# Shaping a minibinder against a GntR C-terminal domain

The target is a GntR C-terminal domain-containing protein from Streptomyces, and the sequence used here may be just one domain of it.

Target sequence: MRDLADVRSVIEPPAAHRVALHRTEQDLHALQTALAAKARAHTHSSADAAEADASFHRTPFNTTGNDMLARMDLLLEPGLRVRDRVVHAHEQIDDPVPSHRAVLDAVRDQDPARAEIAMLDLLAKAVHDLDQVTRAPDSARRP

The starting minibinder, 65 residues long: SHLTPRQMDEQVEIAREFIVQARRNGDDAGARRLVRVFTPYLRSLARESGDPHPARRTAPLRRAL

Predicted complex (target, then binder):
Amino acid sequence: MRDLADVRSVIEPPAAHRVALHRTEQDLHALQTALAAKARAHTHSSADAAEADASFHRTPFNTTGNDMLARMDLLLEPGLRVRDRVVHAHEQIDDPVPSHRAVLDAVRDQDPARAEIAMLDLLAKAVHDLDQVTRAPDSARRP
Amino acid sequence: SHLTPRQMDEQVEIAREFIVQARRNGDDAGARRLVRVFTPYLRSLARESGDPHPARRTAPLRRAL
């Protein structure tokens, strides 16, 4: 869903920038916990992987103390559910841990420029992975 | 899951608030960009939820300019 990716690319990298500037130890612990859950779910359950991914991406919005940023989570949630149905209907996606760890590391190091770039890269990989999954059926495209 | 008409209106209202905030900040170009980015996303959600008039559903976004 390209429309979702465009919205995410406008709002999530600035959110990652902000959480790197303002993170508490509690914020960092929440990201670490969500990343560990993603790692466990990736090899075990696609439903648990989707929930862990949602938890990771909600943390910057929920911990900034900005009411407008918290509402970004509400805006994205329906689109993420639609994407998850598409992903669930297809084959496994590549290991998401390295791209998400890059975001976590930048936030831990309080490096907002690196956090923003890492989130952009994460979102670009997600688009690429989704294109690969959906193109397998499309490679037999009809007339 | 499909959104009810009320839930869809809530999504549109959230998006409208971002546009209004950009305008309050004096960022008119940013407000126009948000309309361009949010409109196709919200129309897609409305369409997936069975809305017969997705373009009408998203009209409040442009009116926020």
């Amino acid at each position: 869903m390209r429309d979702l990716a465009d919205v995410r690319s406008v709002i999530e990298p600035p959110a990652a920038h902000r959480v790197a500037l303002h993170r508490t130890e509690q914020d960092l612990h929440a990201l670490q916990t969500a990343l560990a859950a993603k790692a466990r779910a990736h090899t075990h359950s696609s439903a648990d992987a989707a929930e862990a991914d949602a938890s990771f991406h909600r943390t910057p919005f929920n911990t900034t103390g900005n009411d407008m940023l918290a509402r970004m989570d509400l805006l994205l949630e329906p689109g993420l559910r639609v994407r998850d149905r598409v992903v669930h209907a297809h084959e496994q996606i590549d290991d998401p841990v390295p791209s998400h760890r890059a975001v976590l590391d930048a936030v831990r190091d309080q490096d907002p420029a690196r956090a923003e770039i890492a989130m952009l890269d994460l979102l670009a990989k997600a688009v690429h992975d989704l294109d690969q999954v959906t193109r397998a059926p499309d490679s037999a495209r009809r007339p | 899951s499909h959104l009810t008409p009320r839930q869809m209106d809530e999504q549109v209202e959230i998006a409208r608030e971002f546009i209004v905030q950009a305008r309050r900040n004096g960022d008119d170009a940013g407000a126009r960009r948000l309309v361009r980015v949010f409109t196709p996303y919200l129309r897609s959600l409305a369409r997936e939820s069975g809305d017969p008039h997705p373009a009408r559903r998203t009209a409040p976004l442009r009116r926020a300019l």

The site is almost entirely helical and draws on two stretches of the target, M1 to I11 and M68 to V82. It offers hydrophobic side chains such as V7, M68, M72 and L75, along with the charged D3, D6, R71 and E77. At the start, the binder's helix 1 lies against target residues from M68 to P78, while helix 2 touches both stretches.

All structures and outcomes described here are computed predictions, not laboratory measurements. Each mutant is compared with the baseline, meaning the best design so far. Substitutions are always in the binder.

## 1. L3E/Q11E/L34M/V37F

L3E/Q11E/L34M/V37F ranks far worse than the starting design, which stays the baseline. Binder Q11 hydrogen-bonds to the target's L74 backbone and lies against L75 and P78; E11 keeps only P78. Binder E3 also sits on that proline, M34 leans further onto target V10, and F37 loses target V7. Placing glutamates against a nonpolar surface is a plausible cost, though no substitution is isolated.

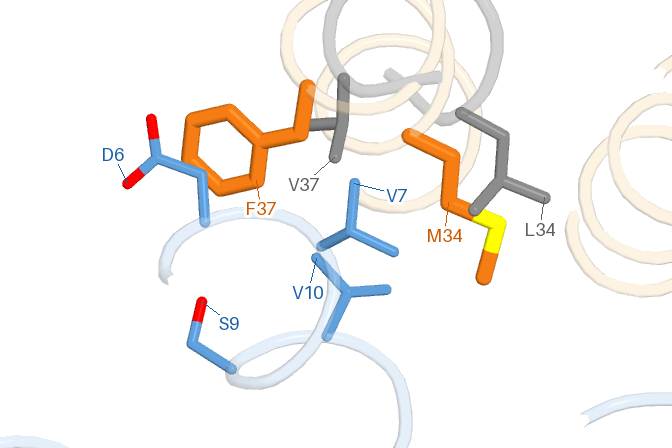
V37F and L34M beside target D6, V7, S9 and V10, with old side chains in gray, new ones in orange and target residues in blue. Here and below, any dashes link polar atoms that lie close in one sampled model; the discussion ignores those that don't recur across predictions.

## 2. F18M/V37I/F38Y/L45E

F18M/V37I/F38Y/L45E scores far below the baseline, and the binder cannot be placed reliably. All the replaced residues make nonpolar contacts, including F18 with target M68 and M72, and F38 with target V7 and L75. Removing a ring while adding a hydroxyl and a charge probably suits this greasy surface poorly.

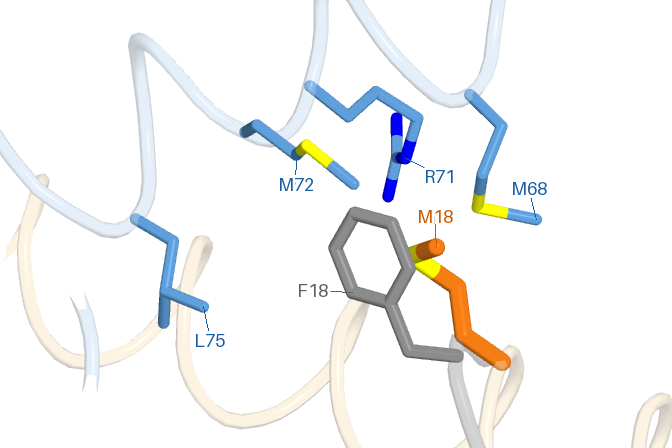
F18M, laid onto the earlier design's pose, with target M68, R71, M72 and L75.

## 3. S44R

With S44R alone, the design ranks better and becomes the baseline. The short serine only grazes target M1 and D3, whereas arginine lies along D3 and forms a salt bridge with it. That charge pairing likely explains the gain, which comes even though binder Q11 loses its hydrogen bond to target L74.

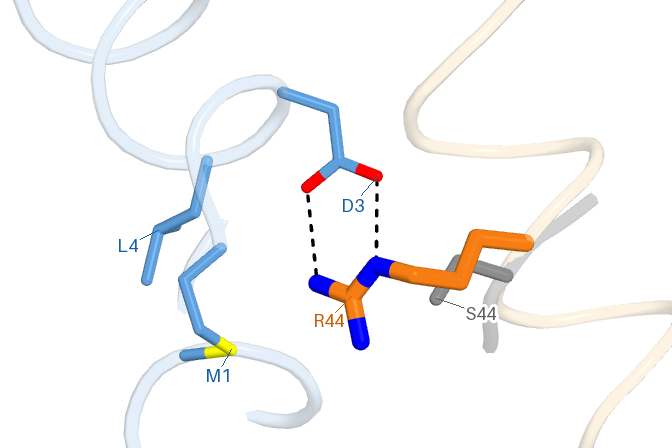
S44R with target M1, D3 and L4.

## 4. S1H/Q7R/Q11M/F18W

S1H/Q7R/Q11M/F18W scores above the baseline, and all four substitutions carry forward. W18 keeps phenylalanine's contacts with target M68 and M72, extends to I11 and L69, and hydrogen-bonds to the M68 backbone. Tryptophan offers both a larger ring system and an NH donor that phenylalanine lacks.

Binder R7 hydrogen-bonds to the target's L74 backbone, where glutamine made no lasting contact. M11 retains the packing against target L75 and P78, and H1 brushes target R85. Meanwhile, binder F38 and L45 lose their packing with target I11 and P78, respectively. W18 and R7 look like the main contributors, but the credit belongs to the group.

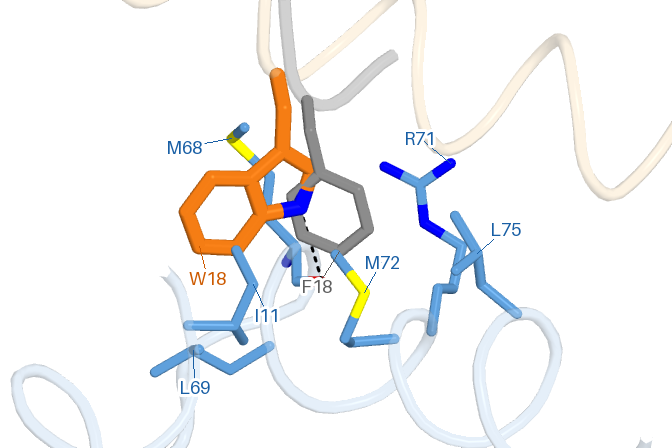
F18W among target I11, M68, L69, R71, M72 and L75.

## 5. V12A/A29G/F38L

V12A/A29G/F38L ranks worse and is dropped. Positions 12 and 29 have no stable contact with the target before or after. Binder F38 spans target V7 and M72, but leucine reaches only V7. A new contact between binder R33 and target V10 apparently does not compensate.

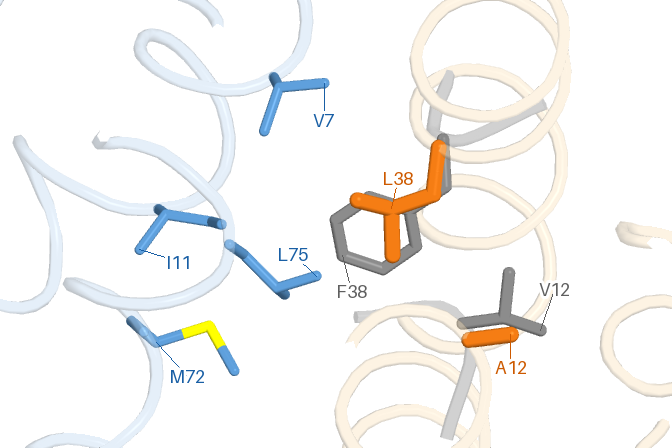
F38L and V12A, with target V7, I11, M72 and L75.

## 6. F38L

On its own, F38L scores far below the baseline, so phenylalanine stays. Leucine again loses target M72, and its neighbors are affected too: binder I14 and Y41 lose their packing against target L75, and W18 trades target L69 for V10. The aromatic ring seems to support the surrounding interface. The contacts do not establish why the previous mutant suffers less.

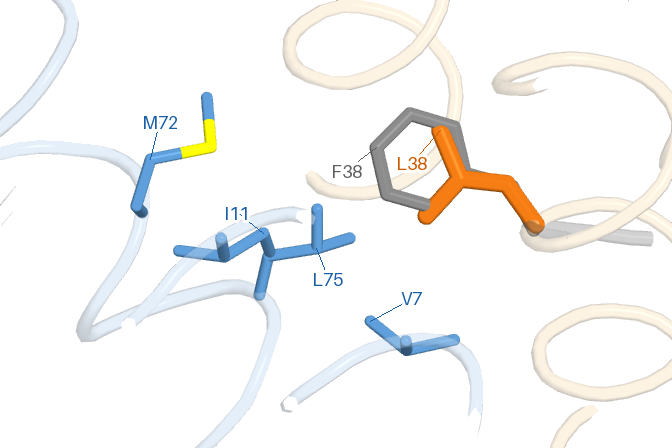
F38L with target V7, I11, M72 and L75.

## 7. E48R

E48R ranks about level with the baseline and is not kept. Arginine rests against target V82, which glutamate only skims, but it also brings a positive charge near target R85. The effects may offset each other, or this peripheral contact may simply matter little.

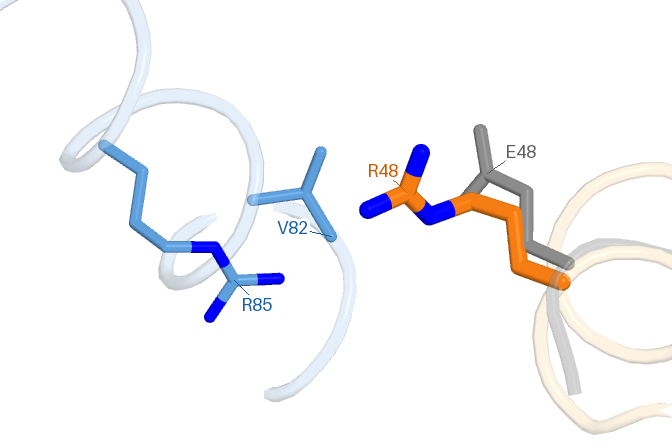
E48R with target V82 and R85.

## 8. H1E

H1E leaves the ranking essentially unchanged, and the baseline keeps its histidine. A glancing contact with target R85 disappears, and glutamate forms nothing lasting in its place. The binder's first residue appears to contribute little.

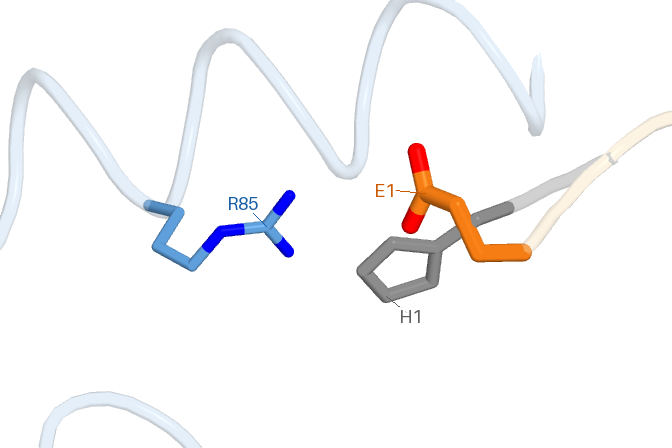
H1E with target R85.

## 9. N25D/G30L/P40Q

N25D/G30L/P40Q ranks better, making it the new baseline. The substituted residues hardly meet the target: D25 makes no persistent contact, L30 grazes target V10, and Q40 brushes target D3 and D6. However, binder R33 and L34 now both settle against target V10.

Glycine and proline tend to destabilize helices, so replacing them may steady helix 2 and position its other side chains. This is an inference, and none of the three substitutions is tested alone.

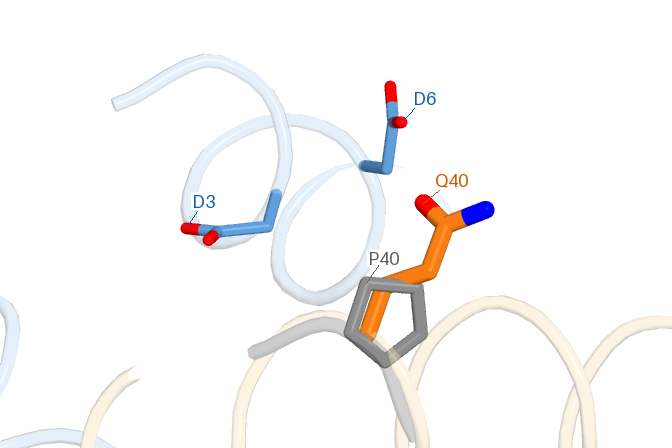
P40Q with target D3 and D6.

## 10. I14A/L34W/F38Y

I14A/L34W/F38Y falls far below the baseline, with no dependable binding pose. Alanine removes most of the side chain that covers target R71, L74 and L75. Tryptophan adds bulk near target V10, and tyrosine brings a hydroxyl to the nonpolar patch of target V7, M72 and L75. Any of these could spoil the fit.

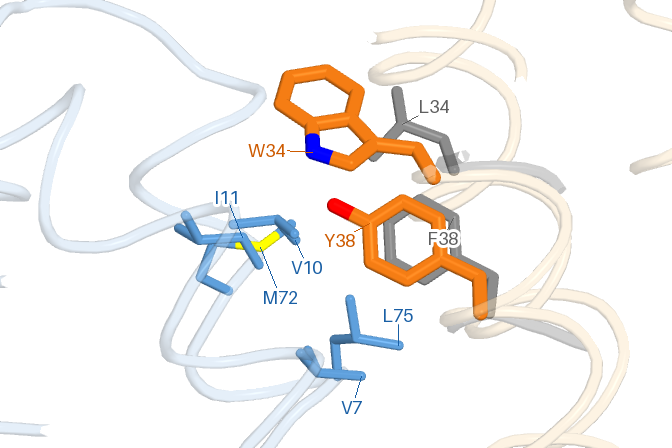
F38Y and L34W with target V7, V10, I11, M72 and L75.

## 11. E10D/E17D/V37T/Y41R

The E10D/E17D/V37T/Y41R mutant ranks far worse and is discarded. Its placement is uncertain, so only the old contacts offer clues. Binder Y41 nestles among target D3, L4, V7, L75 and G79, and hydrogen-bonds to the backbone of L75, L76 and G79. Flexible, charged arginine is unlikely to reproduce that. Shortening binder E17 may also strain its salt bridge with target R71.

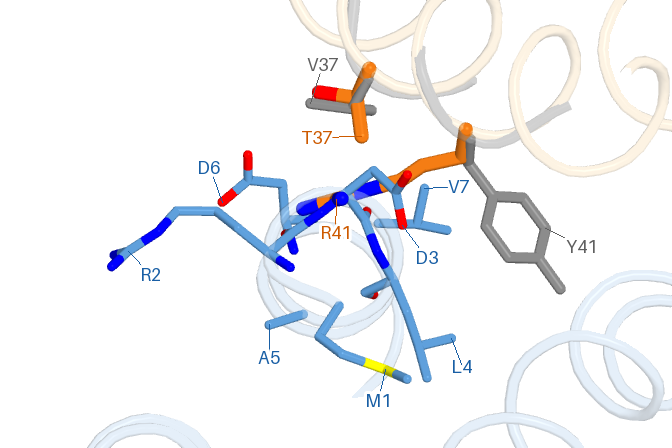
Y41R and V37T, laid onto the earlier design's pose, with target residues M1 through V7.

## 12. E17D/L30V/Y41Q/R44Y

E17D/L30V/Y41Q/R44Y scores far below the baseline and yields no trustworthy pose. Glutamine can form hydrogen bonds but lacks the broad packing surface of Y41. R44Y removes the charge that pairs with target D3, and E17D shortens the partner of target R71. Several losses may add up here.

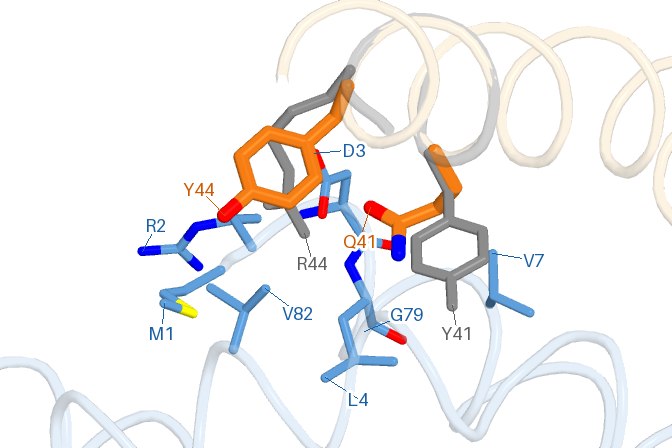
Y41Q and R44Y, laid onto the earlier design's pose, with target residues including D3, L4, V7 and G79.

## 13. R7K/V37H/L45S

With R7K/V37H/L45S, the design ranks far worse, and the baseline stands. In that baseline, binder R7 hydrogen-bonds to the target's L74 backbone and forms a salt bridge with E77. Lysine does neither and lies against target L75. H37 keeps valine's contacts and adds target V10, while S45 loses leucine's faint touch on target P78 and G79.

The whole binder shifts: its L3 and M11 leave target P78, and M11 and I14 move onto target M72. Arginine's branched, charged tip may help hold helix 1 in register, although the other substitutions could also drive the slip.

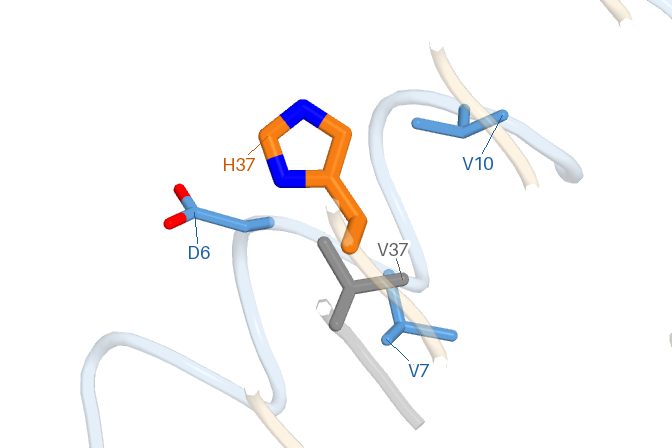
V37H with target D6, V7 and V10.

## 14. E17D/F38R/Q40H

E17D/F38R/Q40H lands far below the baseline, and no convincing pose emerges. F38R puts a charge where phenylalanine meets target V7, M72 and L75. Burying a charge is costly, and this position is already sensitive to leucine, so it is the leading suspect. E17D may also disturb the pairing with target R71.

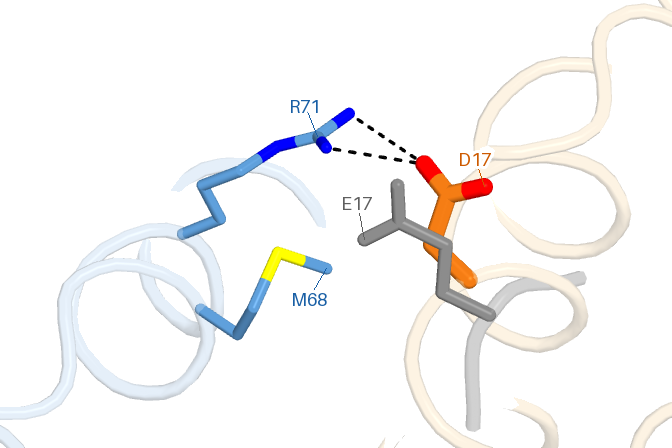
E17D with target M68 and R71.

## 15. E48K

E48K scores about the same as the baseline and is not carried forward. Like arginine, lysine makes fuller contact with target V82, this time without a close approach to R85. The simplest reading of both mutants is that extra packing here adds little.

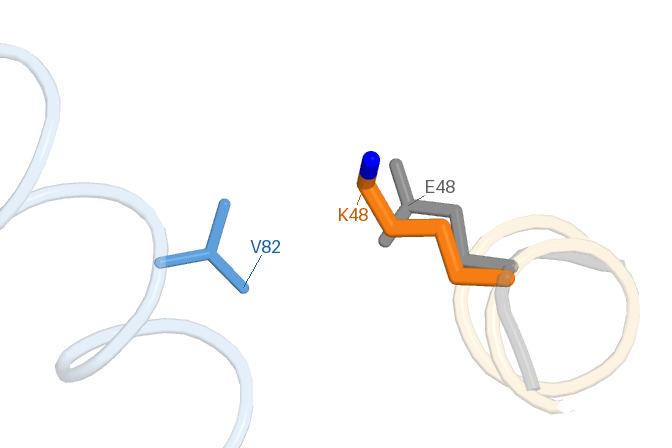
E48K with target V82.

## 16. W18F/F38T/R44M/L45F

W18F/F38T/R44M/L45F ranks far worse and is set aside. F18 gives up target I11 and L69 and the hydrogen bond to the M68 backbone. T38 scarcely reaches target V7, M44 cannot form the salt bridge with target D3, and binder I14 loses target L75. New packing by F45 on target P78 and G79, and by binder L42 on target L75, seems too little to make up the difference.

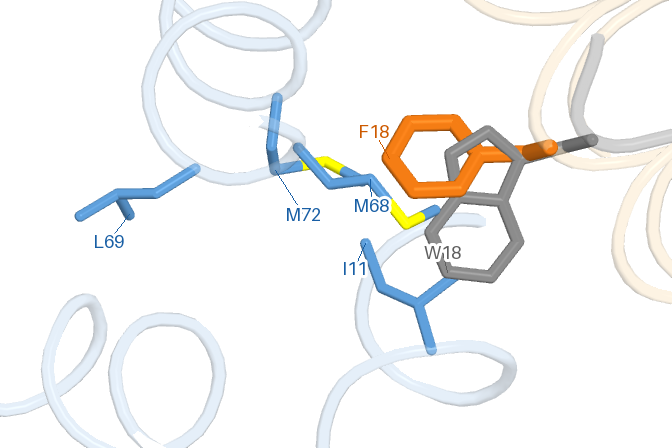
W18F with target I11, M68, L69 and M72.

## 17. L3T/E17N/L34R/Y41V

L3T/E17N/L34R/Y41V scores far below the baseline and is not kept. The binder adopts a different pose, in which T3 and N17 no longer engage target P78 and R71. R34 leaves target V10 for P14 and a salt bridge with E116. V41 sits against target D6 and S9, without tyrosine's hydrogen bonds. New contacts can accompany a much poorer design when the original ones are lost.

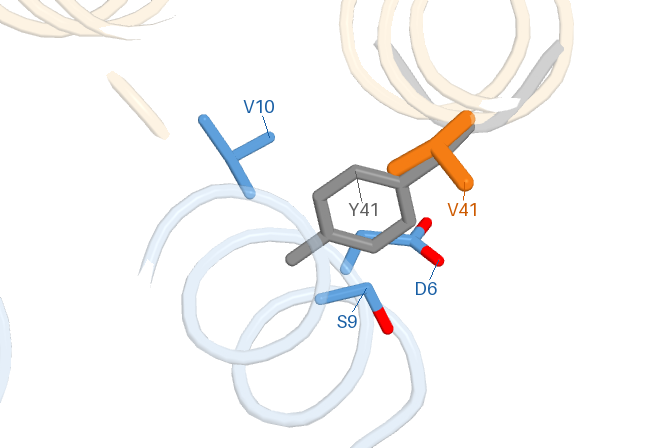
Y41V, with the old binder laid onto the new pose, beside target D6, S9 and V10.

## The final design

The best design is mutant 9, which ranks far better than the start and has a confidently predicted interface. It carries S1H/Q7R/Q11M/F18W/N25D/G30L/P40Q/S44R, accumulated from mutants 3, 4 and 9.

Final sequence: HHLTPRRMDEMVEIAREWIVQARRDGDDALARRLVRVFTQYLRRLARESGDPHPARRTAPLRRAL

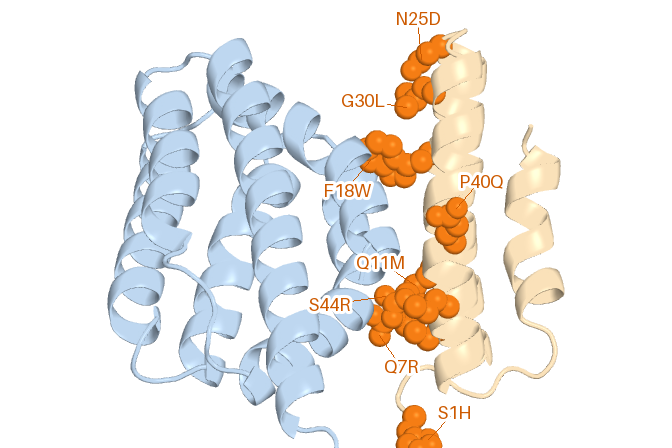
The final complex, with the target in pale blue, the binder in pale orange and side chains that differ from the start as orange spheres.

## What this target wants from a binder

The predictions favor an aromatic core at binder positions 18, 38 and 41. Tryptophan at 18 covers the patch around target M68 and M72 and bonds to the backbone. Phenylalanine at 38 spans target V7, M72 and L75. Tyrosine at 41 combines packing with backbone hydrogen bonds around target L75 to G79. The evidence is most direct for F38, since the other two change only alongside further substitutions.

Around that core, the favored design has nonpolar side chains at binder positions 3, 11, 14, 34 and 37. It also matches charges, pairing binder R7 with target E77, binder E17 with target R71, and binder R44 with target D3. Of these, only R44 shows its benefit in isolation. Helix-friendly residues at 30 and 40 may help, while the substitutions tried at 1 and 48 make little difference.

The predictions argue against shrinking the aromatic residues, putting charged or polar groups on the hydrophobic patch, and shortening or removing the salt-bridge partners.